Client: The target is a Fido domain-containing protein from the Parcubacteria group.

Target sequence: METRFVTIEEALALHATVLQLTKGTLGVRDMNILLGCLERPKTILGGQEMFPTLFLKAAALTETIARNHPFTDGNKRGAHLIGRELLVLNGYELEPEIDEIEKFMLWIVTQKPPIEEIAAWLEKNSKKI

Starting minibinder: NEEERKQVLLTLKGMKIFFRQNIADKREALREYKEAVKNGDSPEEVRRLRRKLLFWAKRVKLSGQNIIDVVEDYDELLTDEELIELYN

A model of the two together, with the target as the first chain:
């Protein structure tokens, strides 16, 4: 019914997971940027949700973290895990084919596709929990 | 260094909350599974809810282990008082 959004605490926890695997440096580079990223999926414009579907919200969250670098390290991997968490909180598990996650994140950052294409990819690769 | 210590403490606080949220979601999944068994729901629905419960149970275990791992990695930056508070 109502969307469960990723909180600052959840984002920090998920980012820590990335850094334990890669031995990177813990830390938020810019807290205002991180808070803004987490608010992006909730954007209302003219009384309407800018991202009206779950997959558009997850696409917005993933894209904004990947591009705005709120963390000192692990922003691409963090963006993926945090965006994926929004899907999990709302009943969907992201299950792409092997090696598709890295290609997906590179596509977002280098090709800057329309948000609708990012959302379509997430929906195609997700299953209900 | 004090900045690193502050970042570790902030991160551990978030991890503790995340862990508790996973526990809450596991408890809800368990409640759903128990109800399905009690009501004699279809074998397919019971199996689905069993897999959902296991999904959340795994997240509880992983999120708890991640806290331990961070504490072990950064032990020298944390005071005894901070460690005691973490386990509350």
């Amino acid at each position: 019914m109502e969307t469960r959004f990723v909180t600052i605490e959840e984002a920090l926890a998920l980012h820590a997971t990335v850094l334990q695997l890669t031995k990177g440096t813990l830390g938020v580079r810019d807290m205002n940027i991180l808070l803004g990223c987490l608010e992006r999926p909730k954007t209302i414009l003219g009384g309407q949700e800018m991202f009206p579907t779950l997959f558009l919200k997850a696409a917005a969250l993933t894209e904004t973290i990947a591009r705005n670098h709120p963390f000192t390290d692990g922003n691409k991997r963090g963006a993926h895990l945090i965006g994926r968490e929004l899907l999990v909180l709302n009943g969907y598990e992201l299950e792409p084919e092997i090696d598709e996650i890295e290609k997906f994140m590179l596509w977002i950052v280098t090709q800057k596709p329309p948000i609708e294409e990012i959302a379509a990819w997430l929906e195609k690769n997700s299953k209900k929990i | 260094n004090e900045e690193e210590r502050k970042q570790v403490l902030l991160t551990l606080k978030g991890m503790k909350i995340f862990f508790r949220q996973n526990i809450a979601d596991k408890r809800e999944a368990l409640r759903e599974y128990k109800e399905a068994v009690k009501n004699g729901d279809s074998p397919e629905e019971v199996r689905r809810l069993r897999r959902k419960l296991l999904f959340w149970a795994k997240r509880v275990k992983l999120s708890g282990q991640n806290i331990i791992d961070v504490v072990e990695d950064y032990d020298e930056l944390l005071t005894d008082e901070e460690l005691i508070e973490l386990y509350n």

Consultant: All structures and effects on binding here are computed estimates, not measurements.

Client: Should I expect changing the binder's asparagine 66 to glutamine to boost binding?

Consultant: No, expect a decline. In helix 2, Asn66 hydrogen bonds to target Thr17 and, through its own backbone, to Gln20. Gln66 keeps Thr17 but trades Gln20 for the backbone of target Ala13, so the extra length may fit poorly.

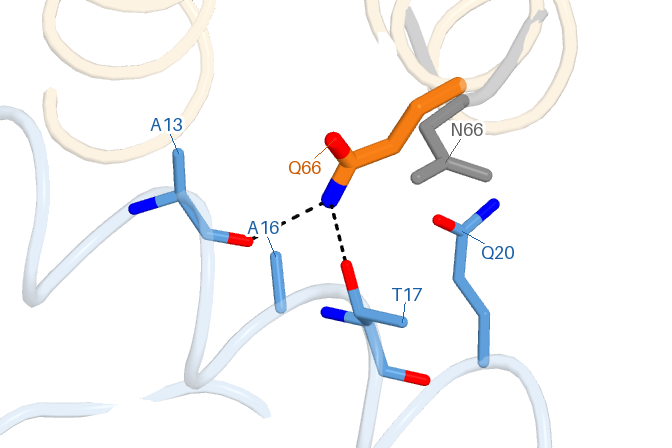
Asparagine 66 (gray) to glutamine (orange), with target Ala13, Ala16, Thr17 and Gln20 (blue). Dashes in these pictures mark polar contacts in a single prediction; the text goes by what most predictions agree on, which may be fewer bonds.

Client: Does glutamine 7 to glycine reduce the binder's affinity?

Consultant: Yes, predicted affinity decreases. Gln7, in helix 1, rests against target Gly27 and hydrogen bonds to the backbone of Val28. Glycine loses both contacts, probably loosening the hold on that loop.

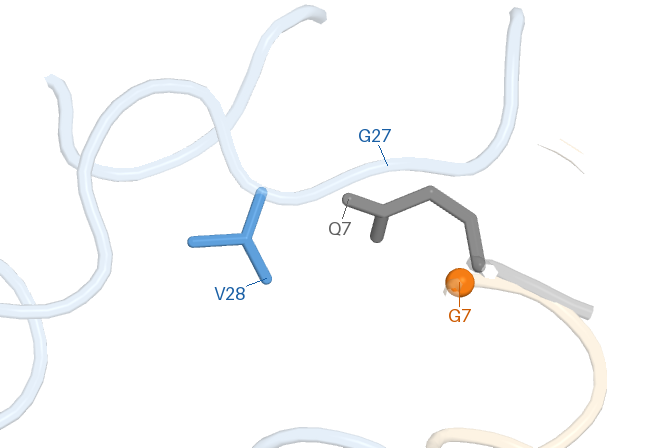
Glutamine 7 to glycine, beside target Gly27 and Val28.

Client: Could you check whether glutamine 21 to aspartate gives the target a stronger partner than the best design so far?

Consultant: No, an equivalent one is predicted, so glutamine stays. Gln21, in helix 1, lies against target Glu10. Aspartate puts a like charge near that glutamate, apparently at little cost.

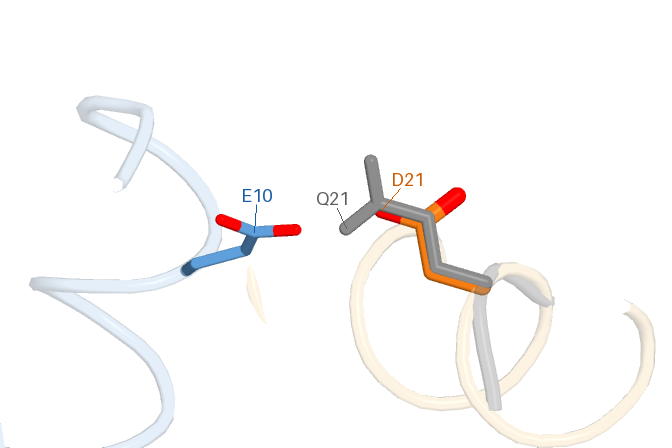
Glutamine 21 to aspartate, near target Glu10.

Client: Should I expect asparagine 66 to glutamate to boost binding?

Consultant: No, expect a large decline. Glu66 touches target Thr17, but the hydrogen bonds to Thr17 and Gln20 disappear. Like glutamine it may be too long, and it adds a charge with no evident partner.

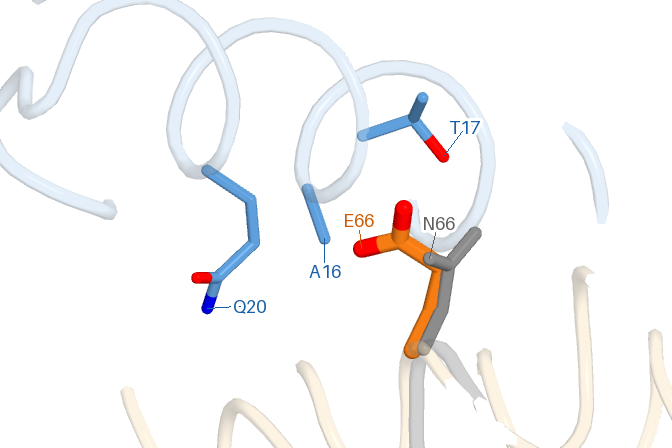
Asparagine 66 to glutamate, with target Ala16, Thr17 and Gln20.

Client: Does arginine 59 to glutamine reduce affinity?

Consultant: Yes, predicted affinity falls sharply. Arg59, in helix 2, forms a salt bridge with target Glu85, which neutral glutamine cannot replace. That is the likely cause, though the changed binder's placement is too uncertain to describe its contacts.

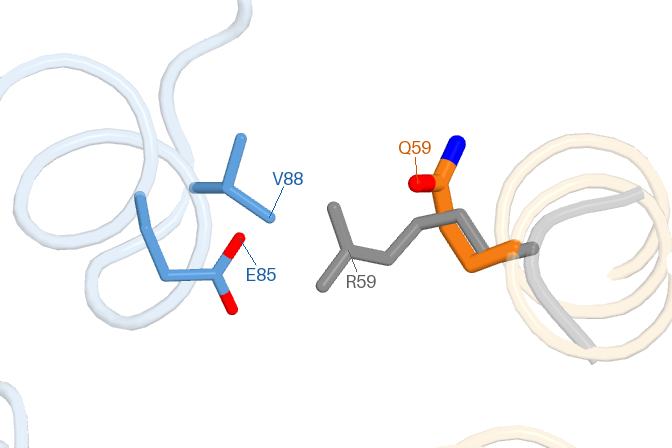
Arginine 59 to glutamine, with target Glu85 and Val88.

Client: Would glycine 14 to asparagine make a stronger partner?

Consultant: No, a much weaker one is predicted. Gly14, in helix 1, only grazes target Glu9 and Ala13. Asn14 presses on Glu9 and Leu12, while binder Leu10 loses Leu12 and binder Gln7 loses Gly27 and Val28. Asparagine may wedge the surfaces apart.

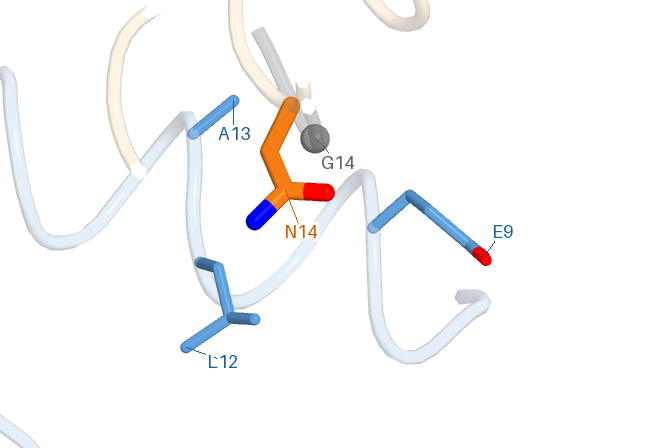
Glycine 14 to asparagine, facing target Glu9, Leu12 and Ala13.

Client: Should I expect a boost from phenylalanine 18 to lysine?

Consultant: No, expect a decline. Phe18, in helix 1, covers target Glu10, Ala13 and Leu14. Lysine forms salt bridges with Glu10 and Glu85 but leaves Ala13 and Leu14, and binder Gln21 loses Glu10. The charge pairs apparently cannot repay the lost nonpolar contact.

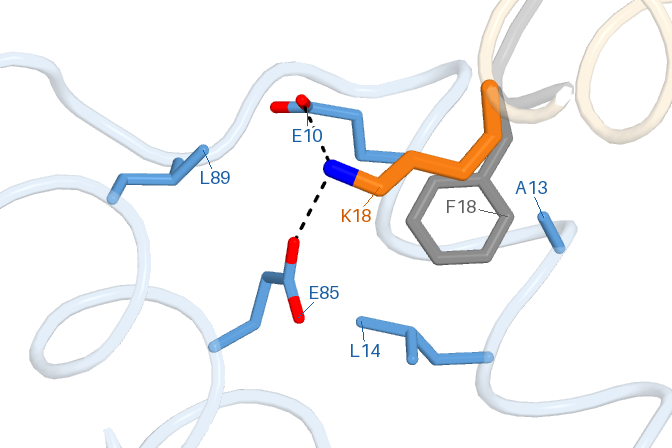
Phenylalanine 18 to lysine, among target Glu10, Ala13, Leu14 and Glu85.

Client: Does glycine 14 to alanine reduce affinity?

Consultant: No, predicted affinity increases, and Ala14 is carried forward. Where glycine hardly reaches the target, alanine settles against its Glu9 and Leu12. A methyl group seems to fill the gap without the disruption asparagine causes.

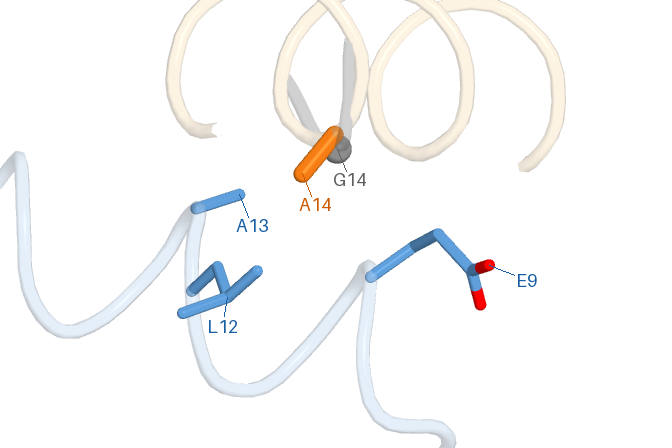
Glycine 14 to alanine, facing target Glu9, Leu12 and Ala13.

Client: Do lysine 6 to arginine, alanine 14 to glycine and isoleucine 17 to threonine together make a stronger partner than the best design so far?

Consultant: No, a weaker one is predicted, so none is kept. In helix 1, neither residue at 6 holds the target steadily, and both at 17 touch its Glu9. Gly14 gives up alanine's snug contacts, and binder Arg48 loses its hydrogen bond to the backbone of target Ile129. Losing alanine plausibly matters, but this step cannot separate the other changes.

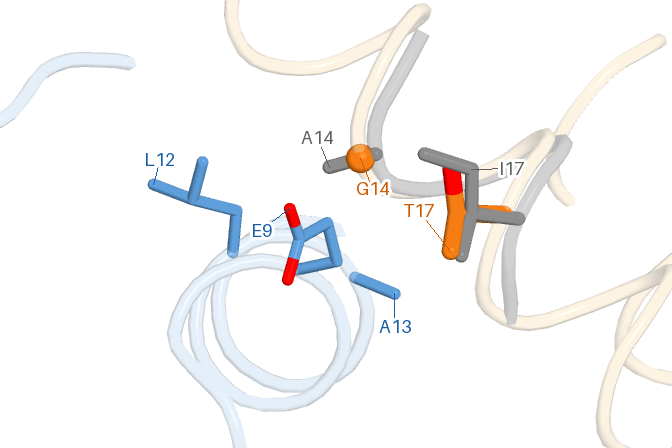
Alanine 14 to glycine and isoleucine 17 to threonine, with target Glu9, Leu12 and Ala13.

Client: Should I expect methionine 15 to isoleucine to boost binding?

Consultant: No, a decline is likely. Met15, in helix 1, spans target Ala13 and Ala16. Isoleucine reaches only Ala13, and binder Val70 loses target Gln20. Branching close to the backbone may be awkward here.

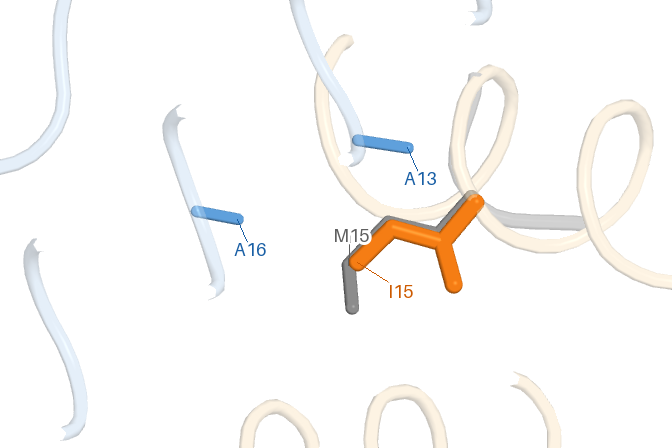
Methionine 15 to isoleucine, beside target Ala13 and Ala16.

Client: Does glutamine 21 to arginine reduce affinity?

Consultant: No, modelled affinity rises, so Arg21 joins Ala14. Simple contact with target Glu10 becomes salt bridges with Glu10 and Glu85, plus contact with Leu89. These seem to outweigh the like charge of nearby target Arg4 and the loss of binder Arg48's hydrogen bond to Ile129.

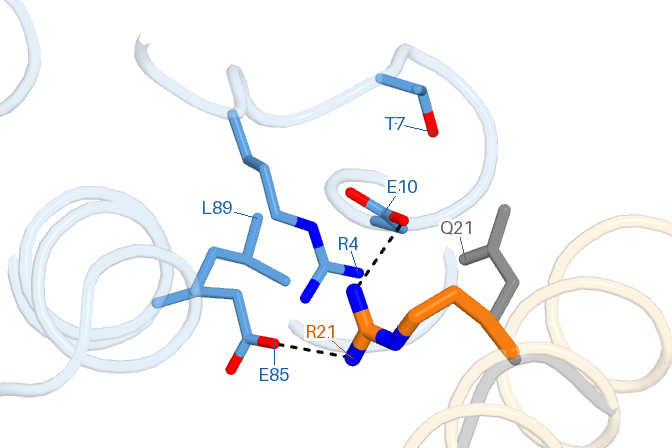
Glutamine 21 to arginine, among target Arg4, Glu10, Glu85 and Leu89.

Client: Could you check whether leucine 10 to methionine, asparagine 66 to aspartate and valine 70 to phenylalanine together give a stronger partner?

Consultant: Yes, a stronger one is predicted, and all three are kept. Met10, in helix 1, retains leucine's contact with target Leu12 and adds Met31. Asp66 keeps the hydrogen bond to target Thr17 and restores the backbone bond to Gln20, which Asn66 lacks by this step. Phe70, in helix 2, lies against target Ala16 and Leu26 instead of Gln20. Broader nonpolar contact may help, but no single change can take the credit.

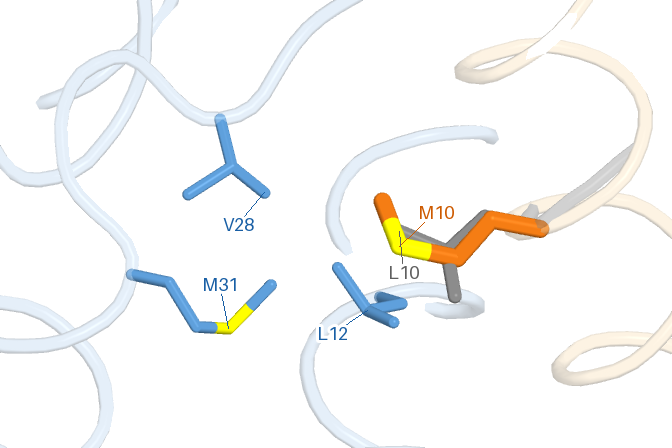
Leucine 10 to methionine, with target Leu12, Val28 and Met31.

Client: Should I expect isoleucine 17 to methionine to boost binding?

Consultant: No, expect about the same, so Ile17 stays. Both side chains lean on target Glu9, and methionine's longer reach finds nothing new.

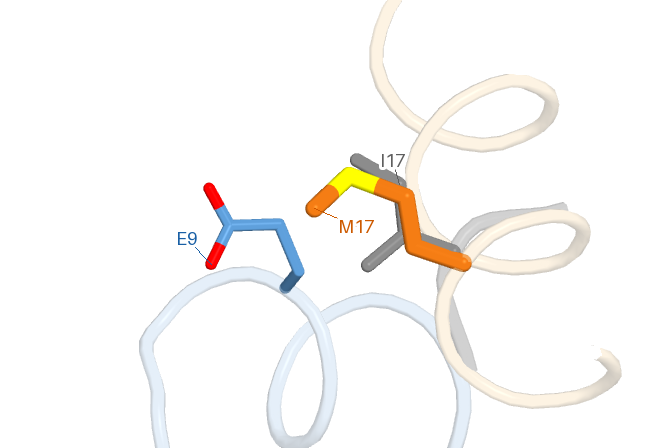
Isoleucine 17 to methionine, beside target Glu9.

Client: Does methionine 15 to glutamine reduce affinity?

Consultant: No, predicted affinity seems steady, and Met15 stays. Glutamine keeps target Ala13 and loses Ala16, while binder Asp66 gains contact with target Thr17. Isoleucine also loses Ala16, so its poorer result may reflect its shape or the earlier design around it.

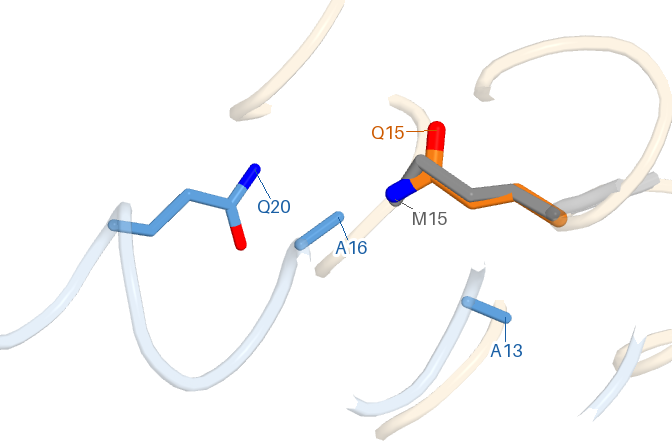
Methionine 15 to glutamine, with target Ala13, Ala16 and Gln20.

Client: Would isoleucine 17 to valine make a stronger partner than the best design so far?

Consultant: No, an equivalent one is expected, and it is not adopted. The smaller valine still meets target Glu9, suggesting that exact size matters little here.

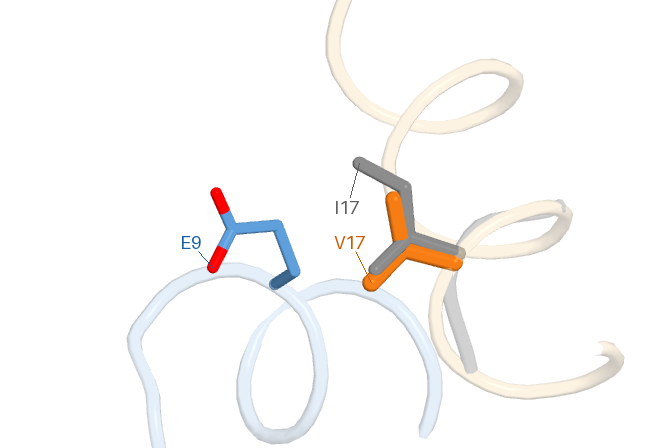
Isoleucine 17 to valine, beside target Glu9.

Client: Should I expect lysine 52 to glutamine to boost binding?

Consultant: No, expect little difference, so Lys52 stays. From helix 2, both touch target Ile129. Glutamine adds a hydrogen bond to its backbone, and the contacts don't explain why that brings no gain.

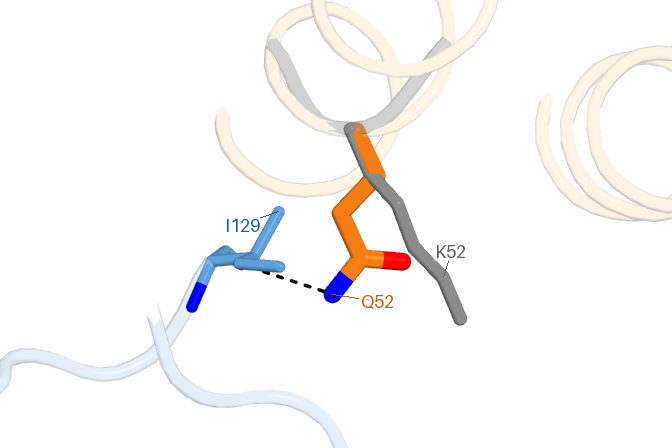
Lysine 52 to glutamine, next to target Ile129.

Client: Which design is best overall?

Consultant: The one carrying Met10, Ala14, Arg21, Asp66 and Phe70. It is predicted to bind far better than the start, with a confidently modelled interface.

Final sequence: NEEERKQVLMTLKAMKIFFRRNIADKREALREYKEAVKNGDSPEEVRRLRRKLLFWAKRVKLSGQDIIDFVEDYDELLTDEELIELYN

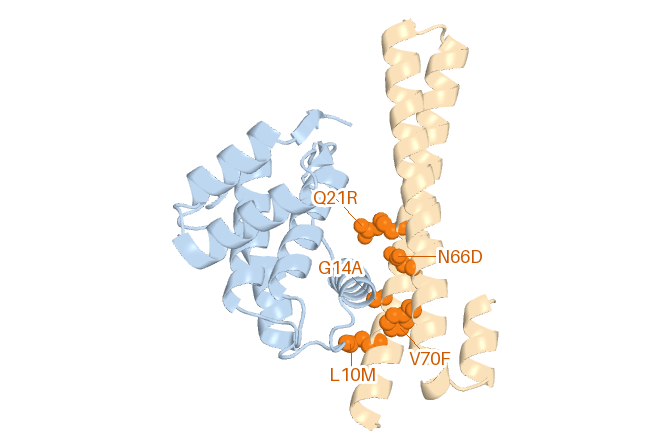
The final complex, with the target pale blue, the binder pale orange and side chains that differ from the start as orange spheres.

Client: What does this target want from a binder?

Consultant: In helix 1, the predictions favor Gln7 to hold the target's loop backbone, a small alanine at 14 against target Glu9 and Leu12, and a large nonpolar Phe18 over target Ala13 and Leu14. They favor arginines at 21 and 59, paired in the final design with target Glu10 and Glu85 respectively. As a set, they also favor nonpolar Met10 and Phe70 with a short hydrogen-bonding Asp66. Binder positions 17 and 52 look more tolerant.

They argue against glycine at 7, asparagine at 14, isoleucine at 15, lysine at 18, glutamine at 59, and the longer glutamine or glutamate at 66.